Nanobody swaps against a UspA domain protein

Target, a UspA domain protein from Natrialbaceae: MQRALVVIDDTDAHRRLLTEAGQFARNGAAELVVFAWTTPEAAEDGNDAIEWVEEMEGTTFEDTDATAMTRQFAREFSDDALSGVDADVDVETEVVITPDDERDDAILSAADRQGCDHVFLVGQKRSPTGKAIFGNIAQRVLLNFDGPVTVMME

Starting binder, a nanobody (VHH) of 124 residues: QVQLQESGGGLVQPGGSLRLSCAASGFTFSFYAMSWVRQAPGEGREWVSGIKRNVFYRDYADSVKGRFTIARDNVKNTLYLLMDSLKSDDTAVYYCAKHKSNDGLRDLEAIDSWGQGTQVTVSS

Computed backbone of the complex, before any changes:
């Protein structure tokens, strides 16, 4: 593992995932690329709220577009998750605005662009056909990524 | 020591607007999900709205969706609630609330710290 893509979302499981990836990447043993995303719909809704705060409070947010705000989240999330790693960890951020049903392709594209040889994911259970759903792991990533994939199940 | 101080409550007529603010200190504000929770006289606490540290993840109770807007400023350590089209049944004490984690945004059991509350009264 030289360069790993770590897919995050704002959950406790993703926090634990990034902490674990950080343990493997300690002291320059590997580099981490933290992948964060926001949907176009959420970005549109969030921009209206940001504009409201700027107008009413006289606040100027330094970087107000959805990509910049998502990157800021990724940096803060990484600082929190890696605060428990007793070593330096090399971290970069990769941010996309993408619909949820295109996320797996965005992950694969980011891993290729960034030269990642490893992907870290959280897997979730879903109900299939009115019963418990299994295998909501990013199946396109598992099937198409050329390298190891680490999955932390919820 | 976690401290949350709400302001901006008051008396308003139906259809009016109010802006609530919550000043936060004593913790790293940008690490935690935050909520507004309200309590009407003689009733239990009702979750109103929440926002994760990723500011694009916001959620609202059905009773306020389309009328209320939550936002946060992680530089000023401040949580906001813009309340438009207020109704008499929005009358309550509104609490700023800090979550202990980023899971369970609607879950009152996920809240570990509360402000003192600010009174919102909607009457004709």
């Amino acid at each position: 593992m030289q360069r790993a893509l770590v897919v995050i979302d704002d959950t406790d499981a993703h926090r634990r995932l990034l902490t674990e990836a950080g343990q493997f990447a300690r002291n320059g043993a590997a580099e981490l690329v933290v992948f964060a995303w926001t949907t176009p719909e959420a970005a549109e809704d969030g921009n209206d709220a940001i504009e409201w705060v700027e107008e009413m409070e006289g606040t100027t947010f330094e970087d107000t577009d959805a990509t910049a705000m998502t990157r800021q989240f990724a940096r803060e999330f990484s600082d929190d998750a890696l605060s428990g790693v007793d070593a330096d960890v090399d971290v970069e951020t990769e941010v996309v605005i993408t619909p949820d049903d295109e996320r797996d392709d965005a992950i694969l594209s980011a891993a290729d662009r960034q030269g990642c040889d490893h992907v870290f994911l959280v897997g979730q259970k879903r109900s299939p056909t009115g019963k418990a759903i299994f295998g909501n792991i990013a199946q396109r990533v598992l099937l198409n990524f050329d390298g190891p994939v680490t999955v932390m199940m919820e | 020591q976690v401290q949350l101080q709400e302001s901006g409550g008051g008396l308003v007529q139906p259809g009016g607007s109010l802006r609530l603010s919550c000043a936060a200190s004593g913790f790293t504000f940008s690490f935690y999900a935050m909520s507004w929770v309200r309590q009407a006289p003689g009733e239990g606490r009702e979750w109103v709205s929440g926002i994760k540290r990723n500011v694009f993840y916001r959620d609202y109770a059905d009773s306020v969706k389309g009328r209320f807007t939550i936002a946060r400023d992680n530089v000023k350590n401040t949580l906001y609630l813009l309340m438009d089209s207020l109704k008499s049944d929005d009358t309550a004490v509104y609490y700023c609330a800090k979550h202990k984690s980023n899971d369970g945004l609607r879950d009152l059991e996920a809240i570990d710290s509360w402000g003192q509350g600010t009174q919102v009264t909607v009457s004709s």

The site on the target combines acidic patches with a nonpolar, largely helical surface. The binder's CDR2 and CDR3 meet an acidic target loop running from D9 to D12, while CDR1 lies against target D80. Binder F56, in CDR2, sits among target T38, A42, A43, G46, I50, A66 and M69. The binder's framework also takes part, with R19, Y80 and L82 gathered around target W52.

Plausible as they may be, all the structures and binding effects here are computed, not measured. Residues are numbered sequentially along each chain, not by an antibody scheme. Each round makes one or more swaps in the running best, which at first is the starting binder.

1. Does the R53P/Y57N variant lose affinity for the target? Result: No, it is predicted to gain affinity. In CDR2, R53 forms salt bridges with target D10 and D80, hydrogen bonds to D10 through its own backbone, and rests against D10, F73 and F77. Proline keeps only the packing against D10 and F73. Y57N moves a hydrogen bond from target D9 to D10, and binder S30 gains one to target E76. The swaps arrive together, so this round credits neither alone. Both enter the running best.

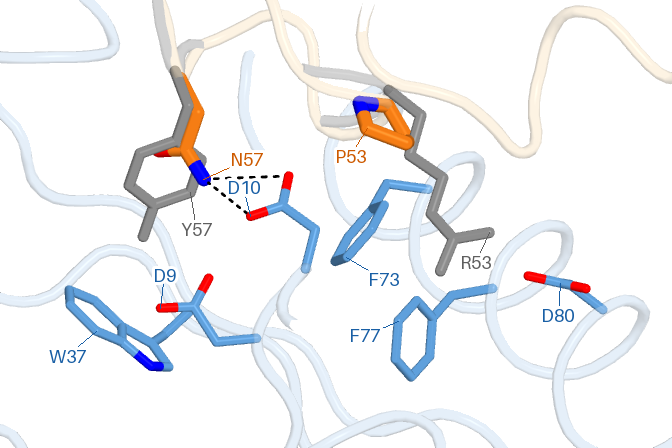
R53P/Y57N is shown with old side chains in gray, new ones in orange, and target D9, D10, W37, F73, F77 and D80 in blue. Here and below, any dashes link polar atoms that lie close in one sampled model; the text counts only contacts that most of the models share.

2. Could P53R weaken the interaction with the target? Result: Yes, it is expected to weaken it greatly. Arginine recovers its salt bridges to target D10 and D80, but the hydrogen bonds from binder S30 to target E76 and from binder N57 to target D10 disappear. This reversal isolates position 53 and favors proline, at least alongside N57. Its rigid ring may hold CDR2 in a shape worth more than the charge pairing. P53 stays.

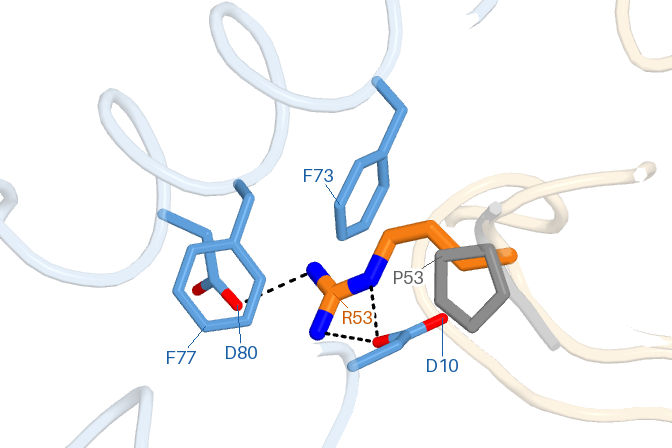
P53R is shown with target D10, F73, F77 and D80.

3. What is the net effect on binding when the running best takes on N54I? Result: A large net loss in predicted binding. N54, in CDR2, lies against target F73 and makes a backbone hydrogen bond to target D10. The variant cannot be placed reliably on the target, so its contacts are unknown. Asparagine readily adopts turn conformations that branched isoleucine resists, which may account for the loss. The swap is dropped.

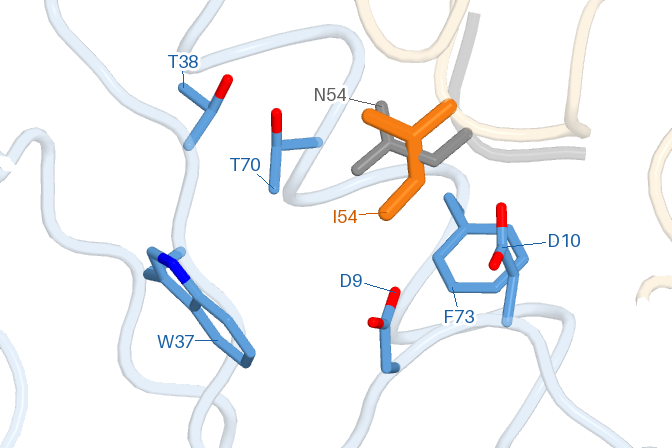
N54I is shown among target D9, D10, W37, T38, T70 and F73.

4. Does binding to the target get worse or better with N57Y/N102G? Result: Much worse, according to the prediction. Tyrosine at 57 trades the hydrogen bond to target D10 for one to D9 and presses against both, while binder F56 loses touch with target I50. In CDR3, position 102 only grazes the target as either asparagine or glycine. The larger ring may crowd the acidic loop, or glycine may loosen CDR3, but the effects cannot be separated. Neither swap is kept.

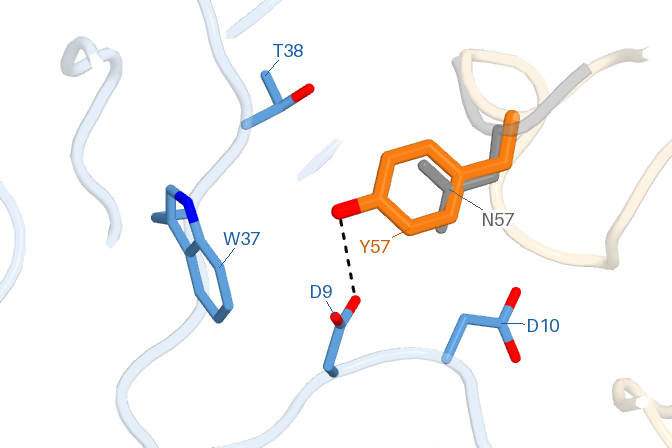
N57Y is shown with target D9, D10, W37 and T38.

5. Following V55H, how does the binder compare with the running best? Result: It is predicted to bind comparably. V55, in CDR2, just brushes target M69, whereas histidine settles against target G46, I50 and M69. Binder N57 adds a hydrogen bond to target D9, but binder F56 loses its contact with I50. Gains and losses may cancel, and V55 remains.

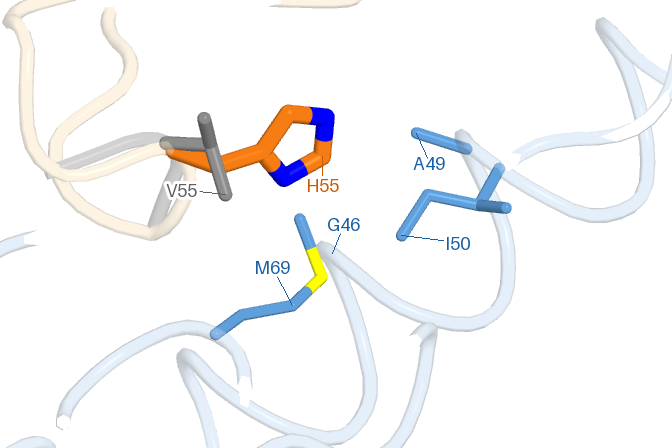
V55H is shown with target G46, A49, I50 and M69.

6. Does D103L confer improved recognition of the target? Result: No, predicted recognition worsens sharply. D103, in CDR3, lies against target T11 and D12 and hydrogen bonds to the backbone of D12, despite their shared negative charge. With leucine, no dependable model of the complex emerges. Leucine removes the repulsion, but its side chain cannot accept a hydrogen bond, and that bond may matter more. D103 is retained.

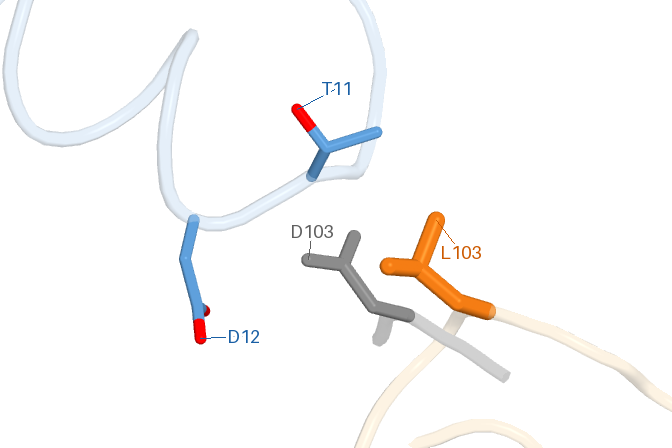
D103L is shown beside target T11 and D12.

7. Does the F56Q variant lose affinity for the target? Result: Yes, much of the predicted affinity is lost. Binder F56 fills the largely nonpolar pocket lined by target T38, A42, A43, G46, I50, A66 and M69. Glutamine reaches only T38 and A42, and binder R58 loses its hydrogen bond to the backbone of target D45. A flexible, polar side chain probably fills this space poorly compared with an aromatic ring. The running best is unchanged.

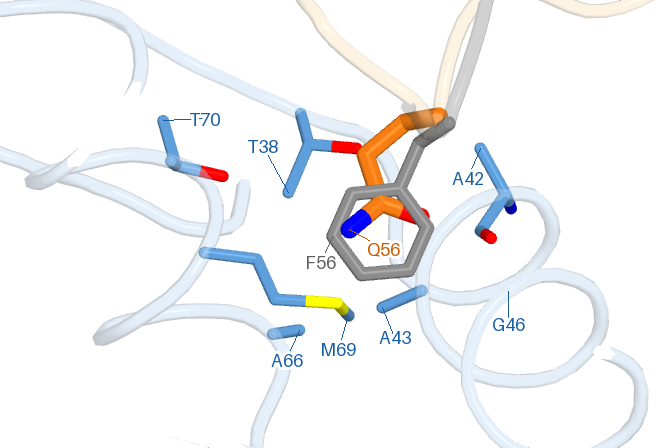
F56Q is shown among target T38, A42, A43, G46, A66, M69 and T70.

8. Could F31Y weaken the interaction with the target? Result: Unlikely; it is expected to strengthen it. This CDR1 position rests against target D80 with either ring, and binder F56 loses contact with target I50 in this model. A hydroxyl may suit the acidic surroundings, but no new hydrogen bond appears, and the contacts do not explain the gain. Y31 joins the running best.

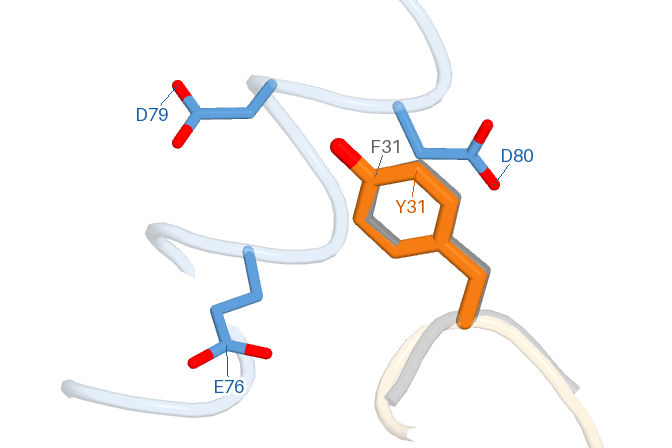
F31Y is shown with target E76, D79 and D80.

9. What is the net effect on binding of altering the running best with N54S/R58P? Result: A large net loss is predicted. Within CDR2, N54 contacts target D10 and F73, while R58 lies against target D45 and hydrogen bonds to its backbone. The variant has no trustworthy placement on the target. Proline cannot supply arginine's hydrogen bond and may distort the backbone, and serine may alter the turn, so neither can be singled out. Both are discarded.

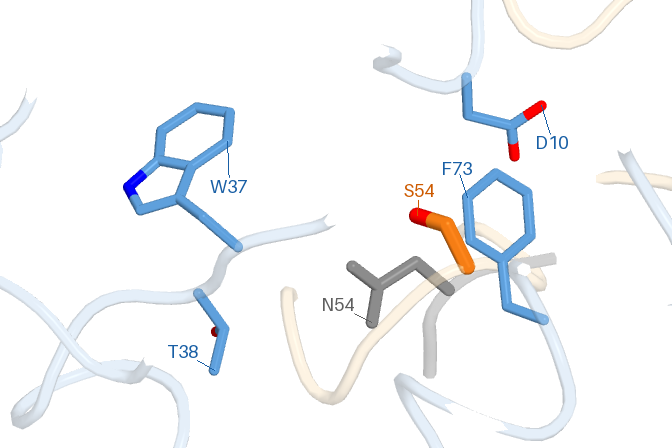
N54S is shown with target D10, W37, T38 and F73.

10. Does binding get worse or better with the N102L variant? Result: Better, by prediction. N102 makes only glancing contact with target D10 and D12. Leucine nestles against target D10 and T11, and its backbone hydrogen bonds to D12. Binder D103 gives up packing against T11 but gains its own backbone bond to D12, and binder K52 gains a bond to the backbone of D10. Leucine may seat CDR3 so that its main chain can engage the acidic loop. L102 is carried forward.

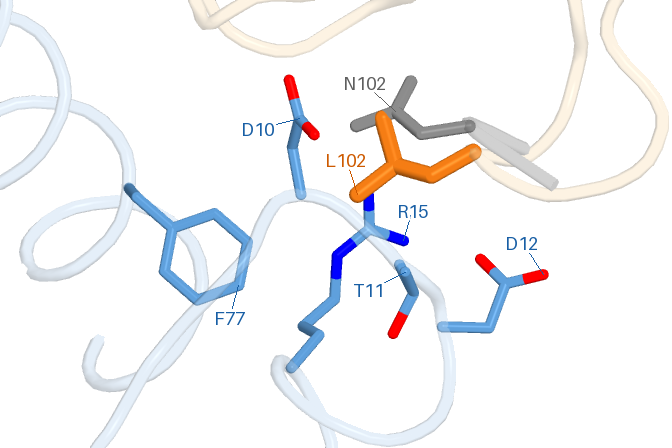
N102L is shown with target D10, T11, D12, R15 and F77.

11. Following N57H, how does binding compare with that of the running best? Result: Modelled binding is comparable. Histidine preserves the hydrogen bond to target D10, and binder N54 picks up one to target T38. Either polar side chain appears able to serve as the partner for D10. With no clear advantage to histidine, N57 stays.

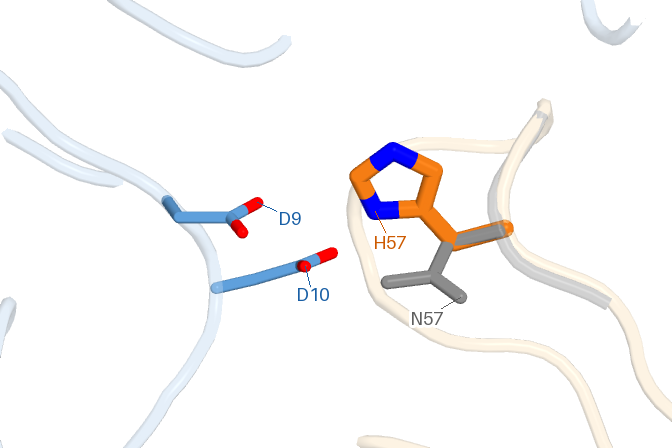
N57H is shown beside target D9 and D10.

12. Does S101D confer improved recognition of the target? Result: No; computed recognition is essentially unaffected. S101, in CDR3, scarcely reaches target D12. Aspartate makes fuller contact but brings a negative charge close to that of D12. The extra contact may offset the repulsion, or the position may be too peripheral for either to matter. The swap is not kept.

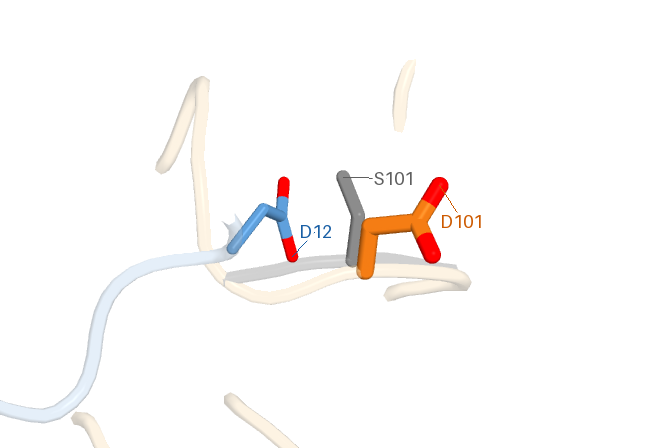
S101D is shown beside target D12.

13. Does the N54S/L102N variant lose affinity for the target? Result: Yes, predicted affinity falls steeply. Serine at 54 preserves the backbone hydrogen bond to target D10 and the contact with target F73. Asparagine at 102 hydrogen bonds to D10 but gives up leucine's packing and its backbone bond to target D12. Binder D103 also loses its backbone bond to D12, and binder N57 its bond to D10. The changes in CDR3 are consistent with round 10, though serine may contribute to the loss. Both swaps are dropped.

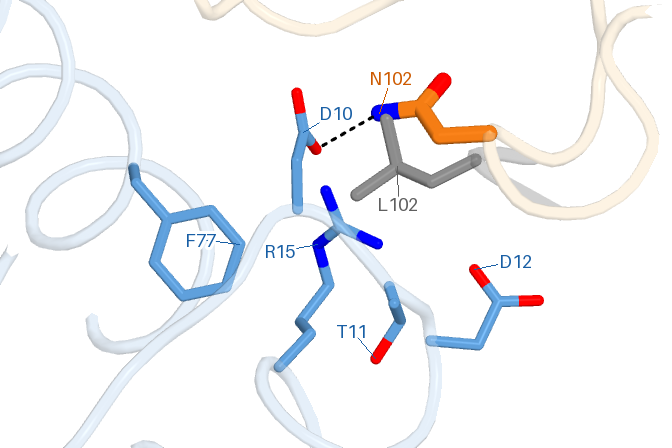
L102N is shown with target D10, T11, D12, R15 and F77.

14. Could F56Y weaken the interaction with the target? Result: Unlikely; it is expected to stay similar. Tyrosine touches the same pocket residues as phenylalanine and adds a hydrogen bond to target N47. Set beside F56Q, this suggests that the ring is what counts. The new bond may only repay the cost of taking the hydroxyl out of water. F56 remains.

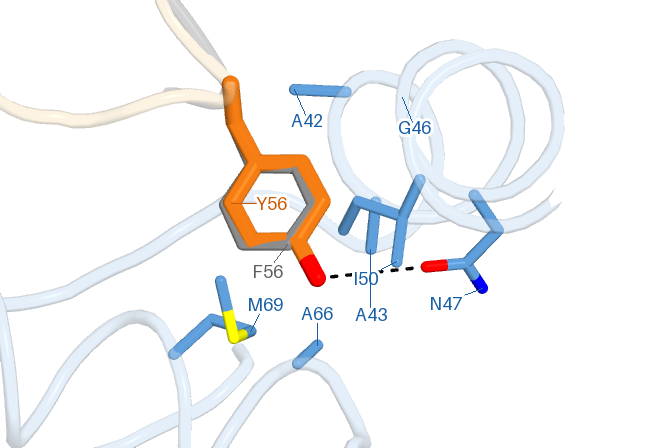
F56Y is shown among target A42, A43, G46, N47, I50, A66 and M69.

15. What is the net effect on binding when F56V/D103Y is applied to the running best? Result: A heavy net loss in computed binding. Binder F56 occupies the target's pocket and binder D103 hydrogen bonds with target D12, but the variant yields no reliable bound arrangement to compare. Valine is probably too small for the pocket, and tyrosine is a bulky substitute for aspartate. Either or both could be responsible, and neither is kept.

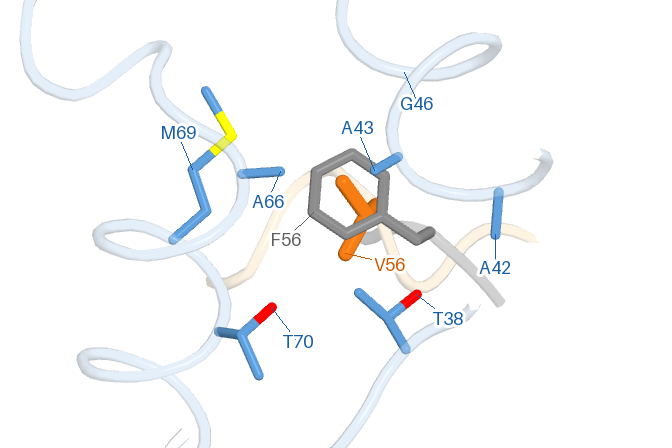
F56V is shown among target T38, A42, A43, G46, A66, M69 and T70.

16. Is binding to the target worse or better with D103I? Result: Far worse, the prediction says. Isoleucine only skims target D12, losing the hydrogen bonds that aspartate makes there through its side chain and backbone. Binder K52 also loses its bond to the backbone of target D10. As with D103L, the likely lesson is that a nonpolar side chain cannot anchor CDR3 from this position. D103 stays.

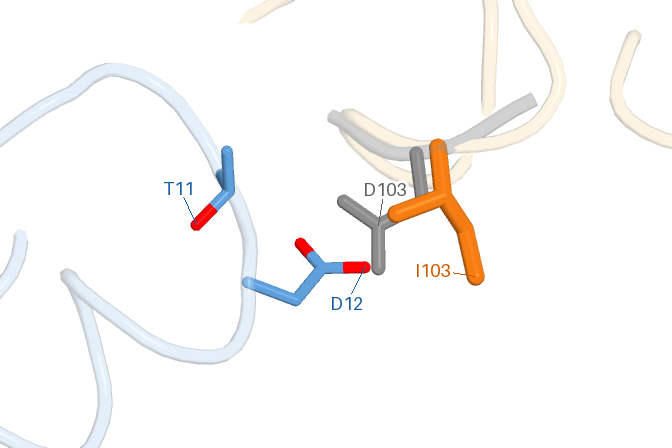
D103I is shown beside target T11 and D12.

17. Following S101T, how does the binder compare with the running best? Result: It is expected to bind about equally well. Serine and threonine both make only faint contact with target D12. Together with S101D, this suggests that the side chain at binder position 101 contributes little to the interface. S101 is retained.

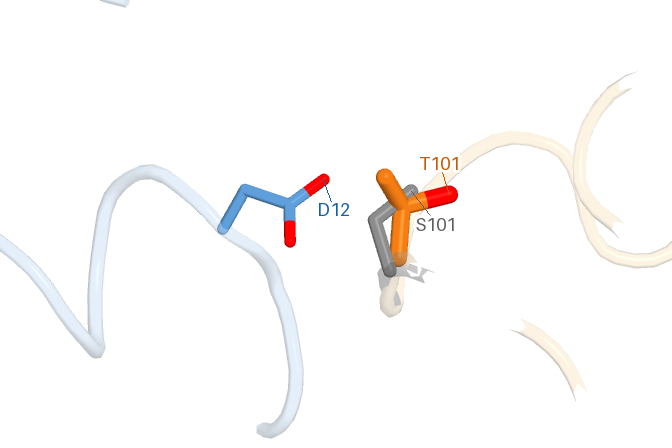
S101T is shown beside target D12.

The best design overall is the one reached in round 10. It carries F31Y/R53P/Y57N/N102L and is predicted to bind far better than the starting binder.

Final binder: QVQLQESGGGLVQPGGSLRLSCAASGFTFSYYAMSWVRQAPGEGREWVSGIKPNVFNRDYADSVKGRFTIARDNVKNTLYLLMDSLKSDDTAVYYCAKHKSLDGLRDLEAIDSWGQGTQVTVSS

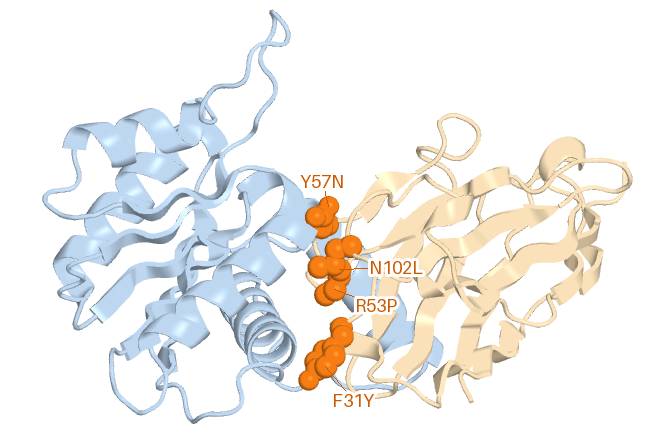
The whole final complex is shown with the target in pale blue, the binder in pale orange, and the side chains that differ from the start as orange spheres.

What does this target want from a binder? In CDR2, the predictions favor an aromatic ring at 56, either phenylalanine or tyrosine, to fill the pocket around target A42, A66 and M69. They favor proline at 53 and asparagine at 54 against target D10 and F73, probably in part for the loop shape these allow. At 57, asparagine and histidine do about equally well, each hydrogen bonding to target D10.

In CDR3, the predictions favor leucine at 102 against target D10 and T11, and aspartate at 103 hydrogen bonded to the backbone of target D12. In CDR1, they prefer tyrosine to phenylalanine at 31, beside target D80. Binder positions 55 and 101 tolerate the swaps tried without benefiting from them. The framework contacts of binder R19, Y80 and L82 with target W52 are present in both the starting and final designs, although no round tests them.

The predictions argue against glutamine at 56, isoleucine at 54, and leucine or isoleucine at 103. They also caution against choosing by charge alone: on this acidic target, proline at 53 outranks an arginine that forms salt bridges, and aspartate at 103 is favored even next to a like charge.